# Varying a minibinder against 6-carboxy-5,6,7,8-tetrahydropterin synthase

The starting design was a helical minibinder of 67 residues, set against bacterial 6-carboxy-5,6,7,8-tetrahydropterin synthase. All structures and binding outcomes below were computed rather than measured.

Target sequence: MEEIELSKTFGFEAAHFLPNVPEGHKCKRMHGHSFRFAVYLKGEIDPHTGWIMDFGELKSIVKPILDEHLDHYVLNDVPGLENPTSENIAVWLWNQLKPKLPLLDKITLYETCTSSCVYRGPKK

Starting binder sequence: GEPFDESLPVKEQIKFVLKLLRKNAKKYPARVKAAIKIFFEAILDFDSSDKELEKAFKKAIRIIRGQ

Co-folded model of the target and the binder:
Amino acid sequence: MEEIELSKTFGFEAAHFLPNVPEGHKCKRMHGHSFRFAVYLKGEIDPHTGWIMDFGELKSIVKPILDEHLDHYVLNDVPGLENPTSENIAVWLWNQLKPKLPLLDKITLYETCTSSCVYRGPKK
Amino acid sequence: GEPFDESLPVKEQIKFVLKLLRKNAKKYPARVKAAIKIFFEAILDFDSSDKELEKAFKKAIRIIRGQ
Repeated sequence: MEEIELSKTFGFEAAHFLPNVPEGHKCKRMHGHSFRFAVYLKGEIDPHTGWIMDFGELKSIVKPILDEHLDHYVLNDVPGLENPTSENIAVWLWNQLKPKLPLLDKITLYETCTSSCVYRGPKK
Repeated sequence: GEPFDESLPVKEQIKFVLKLLRKNAKKYPARVKAAIKIFFEAILDFDSSDKELEKAFKKAIRIIRGQ
């Protein structure tokens, strides 16, 4: 019984501002990032195909969510992202993806190349 | 195409460029990729004046439109 963790990285460019940071904080001004995130699936190898999931199918599930809601948008205008911190974006992504990706194990979001957060879903 | 309105607040100017990027991403991916670099580099710079932002937005728009 072989259990494998599989991941694929995605990106999007978006503008946002953080409305609830202290007055004078630079992030209160609208600004933009090239966001990157990794979707992690965990499961057993399918004995017929030899994989956990087709990467093309994974892309076909994730890409429309990015194109329709995040990529080249102001995130603050997306329902549920009125306060679009990295943490809230990661939770939002999980909520969009988990119903379509039952094997989803965690999301890692990079707002910059040196700053990230990890979300593993709601507590059990 | 719809003209860029420099008299709008910067927030609305940003939304205009983002919409233009979305509308052209499929047909002109190389233009959009180049415009994204200029546009997002400008809006990351917290020290840019509104006029400096407008110049960057106009440049990004010209690239998207092939001008």

The binder's first helix lay against target Met30, His72, Tyr73, Val74 and Asp77. Its second helix crossed the strands bearing target Glu13, Ala14, His31 and Gly32, and the following loop reached target Lys26, Arg29 and His31.

Each variant was made from, and compared with, the incumbent, meaning the best design so far. Residues belong to the binder unless marked as the target's.

## Phe46Arg

Loop residue Phe46, which touched target Lys26, Arg29 and His31, became arginine. The change was predicted to be neutral for binding and was not kept. Arg46 retained the backbone hydrogen bond to target Arg29 but brought a like charge near target Lys26. A new salt bridge between Asp50 and target Arg29 may have compensated.

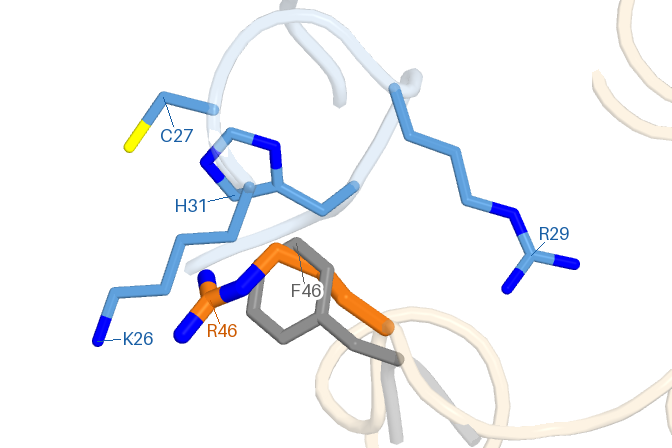
Phe46Arg, with the old side chain gray, the new one orange, and target Lys26, Cys27, Arg29 and His31 blue. Only one of the repeated predictions is pictured each time, with dashes for its possible hydrogen bonds; the discussion ignores those that don't recur across predictions.

## Phe40Trp

Phe40, in the second helix, rested on target Glu13, Ala14 and Gly32. When tryptophan was introduced, predicted binding held steady, and the incumbent stayed. The larger ring touched target Glu13, Ala14 and Ala15 and hydrogen-bonded to target His72. Leu21 and Arg22 lost their packing against that histidine, so gains and losses may have cancelled.

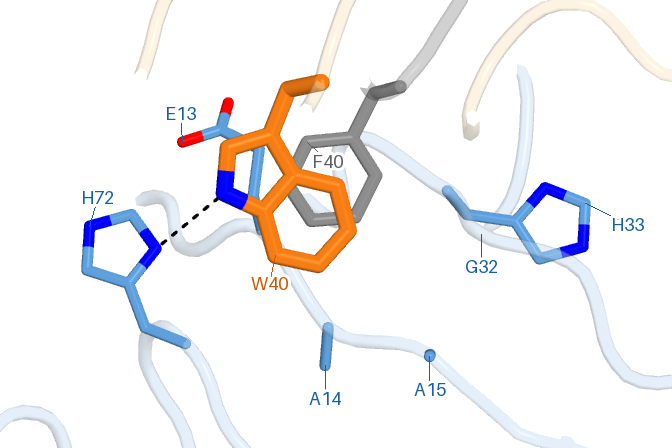
Phe40Trp among target Glu13, Ala14, Ala15, Gly32, His33 and His72.

## Phe46Pro and Ser48Lys

Phe46 and Ser48, both hydrogen-bonded through the backbone to target Arg29, became proline and lysine. The computed binding verdict was steady, and neither mutation was kept. Both bonds disappeared, and Pro46 touched only target Lys26. New contacts, including a backbone hydrogen bond between Ile43 and target Gly32, perhaps made up the difference.

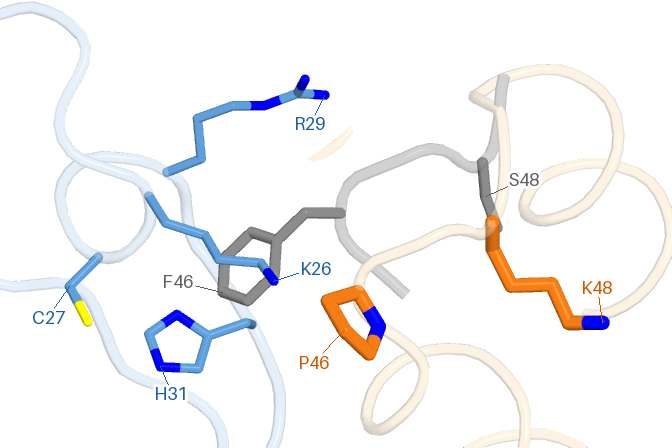
Phe46Pro and Ser48Lys beside target Lys26, Cys27, Arg29 and His31.

## Ile64Leu

Ile64, a third-helix residue without consistent target contact, became leucine. The prediction was neutral for binding, leaving the incumbent in place. Leucine also stayed clear of the target, which probably explains the result.

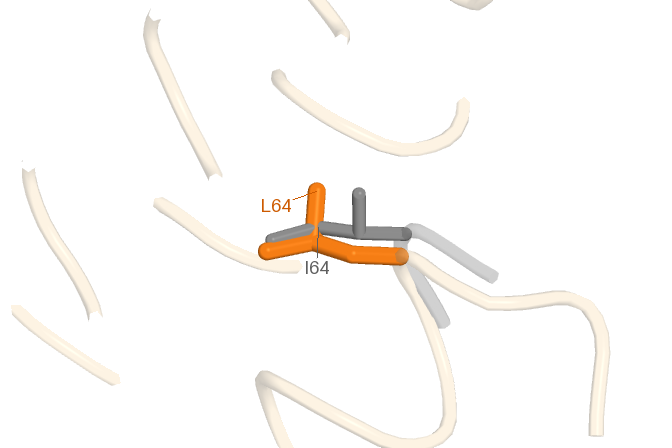
Ile64Leu, with no target residue close enough to draw.

## Phe40Ala

The Phe40 ring covered target Glu13, Ala14 and Gly32. When alanine took its place, predicted binding declined sharply, and the variant was dropped. It could not be placed reliably on the target. A methyl group presumably left empty much of the space that the ring had filled.

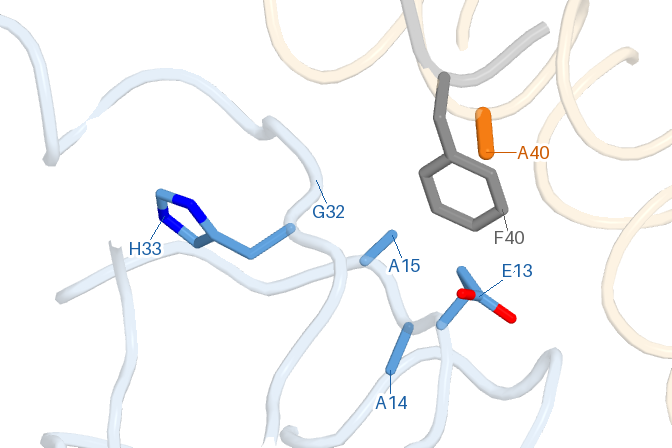
Phe40Ala laid onto the earlier design's pose, near target Glu13, Ala14 and Gly32.

## Tyr28His

Tyr28, a loop residue with no lasting target contact, became histidine. Binding was predicted to be steady, and tyrosine stayed. Histidine did not engage the target either, consistent with a position outside the interface.

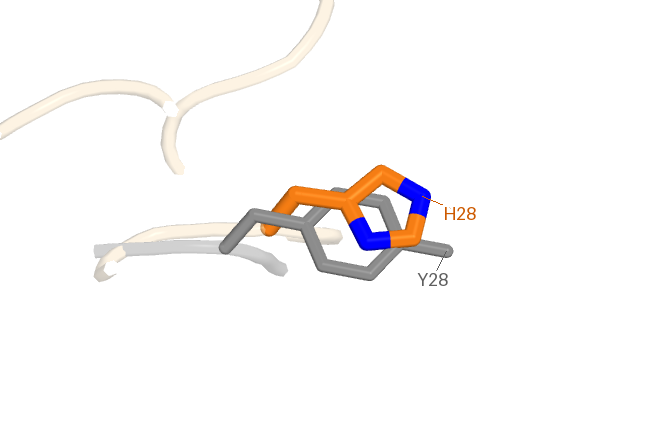
Tyr28His, with no target residue near enough to show.

## Phe46Tyr

Tyrosine added a hydroxyl to the Phe46 ring, which lay against target Lys26, Arg29 and His31. The mutation was computed to be neutral for binding and was not adopted. Tyr46 touched target Cys27 and hydrogen-bonded to target His31. Such a bond may gain little when it replaces bonds to water.

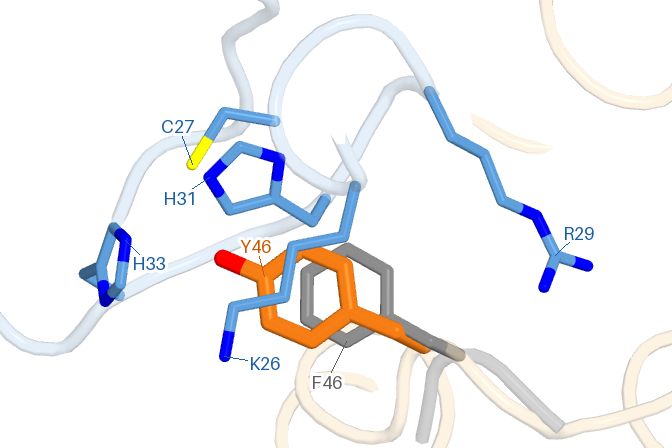
Phe46Tyr with target Lys26, Cys27, Arg29, His31 and His33.

## Ile14Val and Leu53Ile

Ile14 in the first helix leaned on target Met30, while Leu53 in the third only grazed target Arg29. With valine and isoleucine in their respective places, modelled binding held steady, and the incumbent remained. Both contacts persisted, although Leu21 parted from target His72 and Ile36 from target Glu13. These conservative hydrophobic swaps appeared to be tolerated.

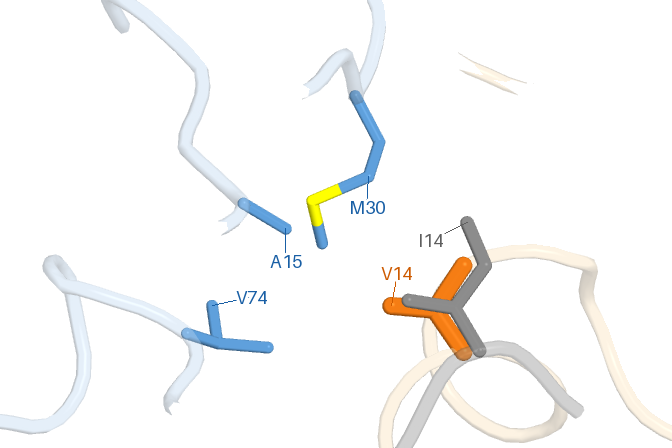
Ile14Val near target Ala15, Met30 and Val74.

## Ile14Tyr

Ile14, next to target Met30, was changed to tyrosine. Predicted binding worsened, so isoleucine stayed. No dependable bound arrangement emerged. Since valine had been tolerated, the likeliest inference is that a bulky ring with a polar tip fitted this spot poorly.

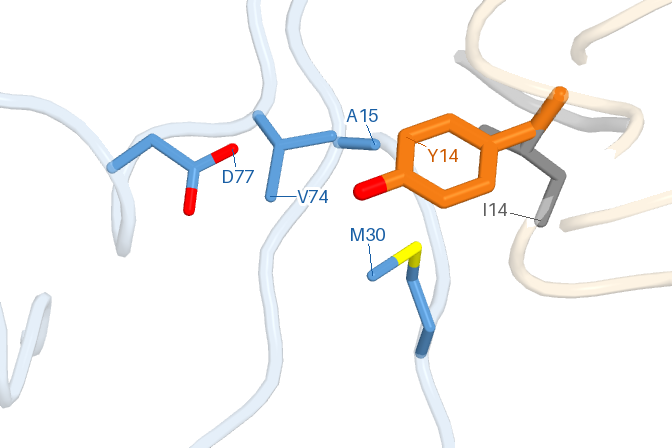
Ile14Tyr laid onto the earlier design's pose, with target Ala15, Met30, Val74 and Asp77.

## Arg22Leu

Arg22, in the first helix, lay along target His72 and Tyr73 and hydrogen-bonded to that histidine's backbone. Changing it to leucine was predicted to be strongly destabilizing for binding, and the variant was dropped. Its placement was uncertain, but leucine lacks arginine's reach and side-chain hydrogen-bond donors, either of which could have mattered.

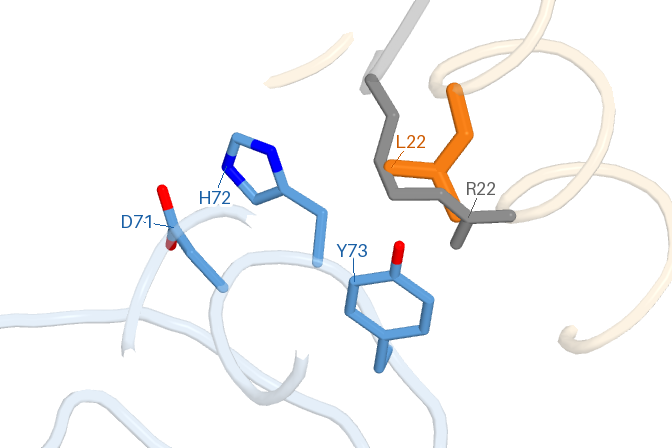
Arg22Leu beside target Asp71, His72 and Tyr73.

## Leu18Ala and Ile43Val

Leu18 in the first helix touched target His72 and Tyr73, and Ile43 in the second touched target His31 and Gly32. When they were shortened to alanine and valine, predicted binding declined steeply, and neither mutation was kept. The model gave no trustworthy complex. Lost hydrophobic packing is a plausible cause, though the two effects could not be separated.

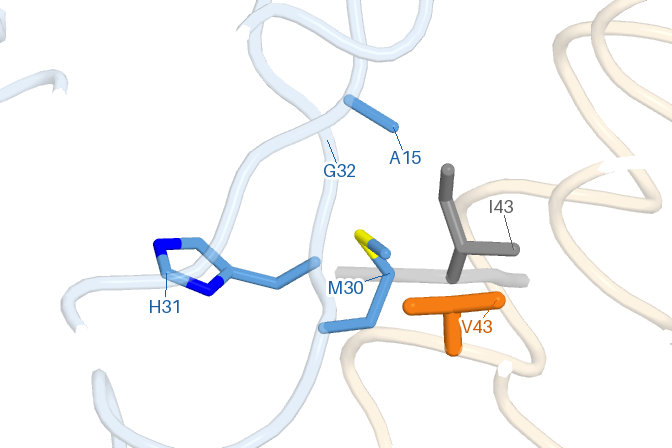
Ile43Val with target Ala15, Met30, His31 and Gly32.

## Lys15Arg

Lys15, in the first helix, touched target Val74 and formed a salt bridge with target Asp77. Changing it to arginine was predicted to be stabilizing for binding, and this variant became the incumbent. Arg15 kept the salt bridge but not the valine contact. Its guanidinium group may pair with the carboxylate more favorably, though the contacts alone do not explain the gain.

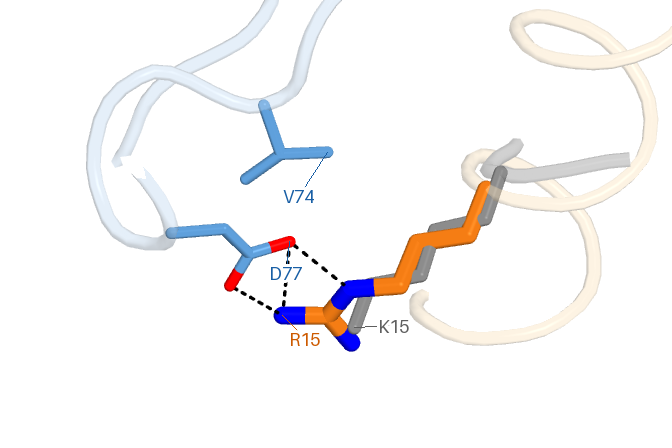
Lys15Arg beside target Val74 and Asp77.

## Ile36His and Ser48Lys

Ile36 in the second helix touched target Glu13 and His72, and Ser48 made a backbone hydrogen bond to target Arg29. When histidine and lysine were introduced, predicted binding improved, and both joined Arg15 in the new incumbent.

His36 stayed against target Glu13 and hydrogen-bonded to target His72, while Lys48 preserved the backbone bond. Phe40 also reached target His72, and Leu44 settled against target Gly32 and His33. Histidine may suit this polar patch better than isoleucine, but neither mutation was tested alone.

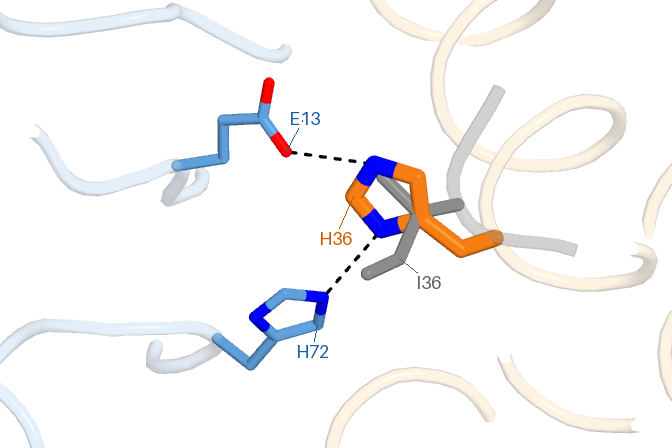
Ile36His with target Glu13 and His72.

## Lys11Pro and His36Lys

Lys11, in the first helix and now touching target Phe17 and Met30, became proline. His36, the partner of target Glu13 and His72, became lysine. The predicted binding verdict was steady, and the pair was not adopted. Pro11 retained target Met30, and Arg15 regained target Val74. Lys36 formed a salt bridge with target Glu13 but lacked the hydrogen bond to target His72, so opposing effects may have balanced.

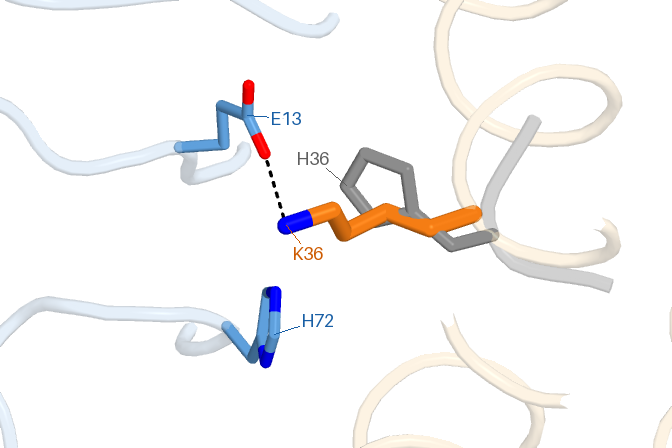
His36Lys with target Glu13 and His72.

## Lys11Arg

Lys11, against target Phe17 and Met30, was changed to arginine. The computed effect on binding was neutral, and the incumbent stayed. Arg11 kept both contacts and added a hydrogen bond to the backbone of target Lys28, a gain perhaps offset by the cost of ordering a flexible side chain.

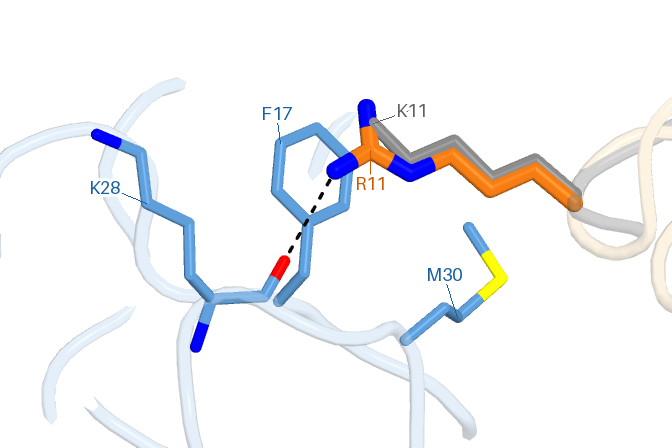
Lys11Arg near target Phe17, Lys28 and Met30.

## Phe40Leu

Phe40 now contacted target Glu13, Ala14, Gly32 and His72. When leucine was introduced, predicted binding fell sharply, so phenylalanine stayed. Leu40 reached only target Gly32 and His33, and Ile43 lost its backbone hydrogen bond with target Gly32. Together with the alanine and tryptophan results, this suggested that the site needs a broad aromatic ring and that hydrophobicity alone is insufficient.

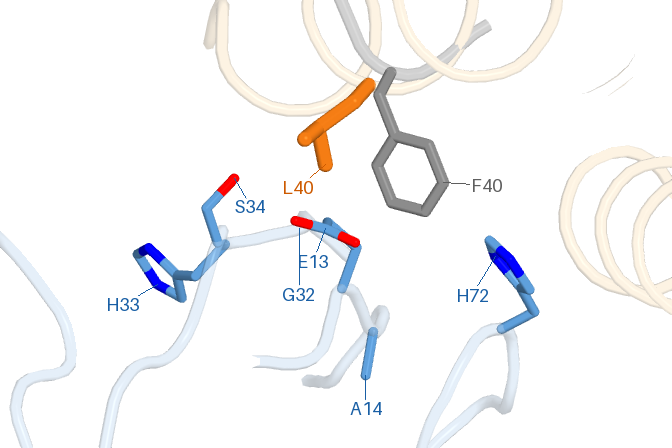
Phe40Leu among target Glu13, Ala14, Gly32, His33, Ser34 and His72.

## His36Ile and Phe46Gly

His36, which touched target Glu13 and bonded to target His72, reverted to isoleucine. Phe46, now against target Lys26, Cys27 and His31, became glycine. Modelled binding worsened, and the pair was dropped. Ile36 touched target His72 without a hydrogen bond, Gly46 kept only its backbone bond to target Arg29, and Leu44 left target Gly32 and His33. Either mutation, or both, could have been responsible.

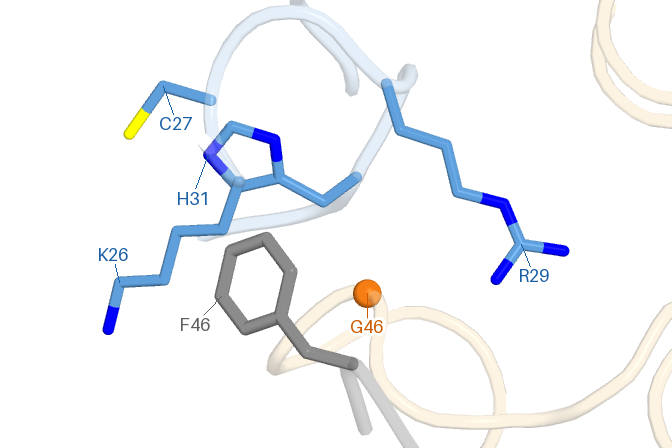
Phe46Gly beside target Lys26, Cys27, Arg29 and His31.

## Lys11Pro

Lys11, against target Phe17 and Met30, became proline, this time with His36 retained. The change was predicted to be stabilizing for binding, and the variant became the incumbent. Pro11 touched only target Met30, while Arg15 regained target Val74. Proline can suit the start of a helix and may have steadied this one. The result also suggested that His36Lys had cancelled a benefit in the earlier pairing.

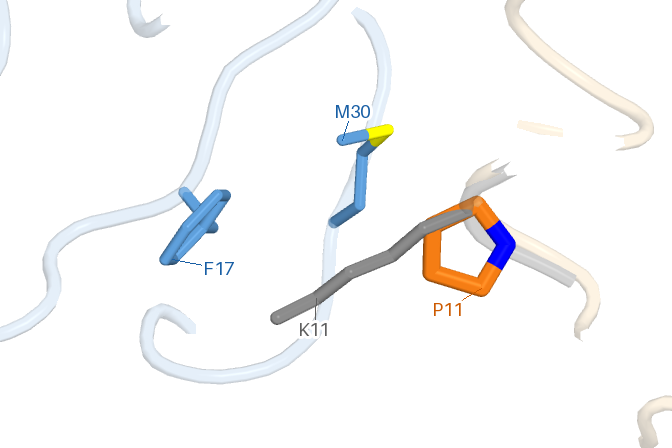
Lys11Pro near target Phe17 and Met30.

## Lys11Pro, Lys15Arg, Ile36His and Ser48Lys together

The best design overall carried these four mutations. It was predicted to bind far better than the start, with a confidently modelled interface.

Final binder sequence: GEPFDESLPVPEQIRFVLKLLRKNAKKYPARVKAAHKIFFEAILDFDKSDKELEKAFKKAIRIIRGQ

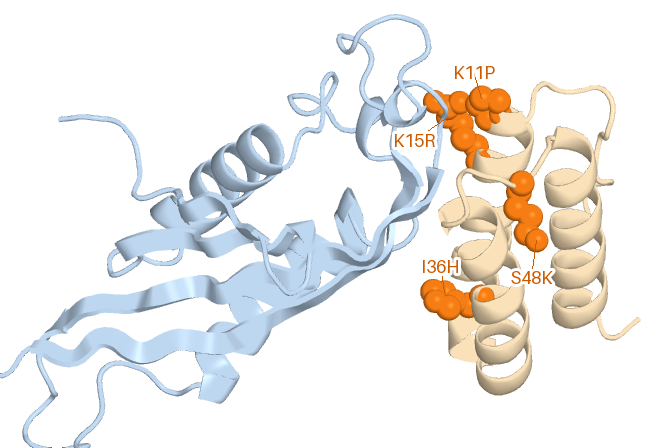
The final complex, with the target pale blue, the binder pale orange, and side chains that differ from the start as orange spheres.

## What the predictions favor

The predictions favor a large aromatic residue at binder position 40, over target Glu13 and Ala14. Phenylalanine and tryptophan both served. Along the first helix, they favor proline at 11 and a compact aliphatic residue at 14 beside target Met30, arginine at 15 paired with target Asp77, and arginine at 22 reaching the backbone of target His72.

On the less certain evidence of paired mutations, they also favor histidine at 36, bonded to target His72, and retaining the hydrophobic bulk of Leu18 and Ile43. The loop at 46 and 48, which held target Arg29 through backbone hydrogen bonds, accepted varied side chains.

The changes to avoid are alanine or leucine at 40, leucine at 22, tyrosine at 14, shortening 18 and 43 together, and giving up His36 together with the side chain at 46. An added hydrogen bond or salt bridge should be weighed against what is lost around it, since several left predicted binding unchanged.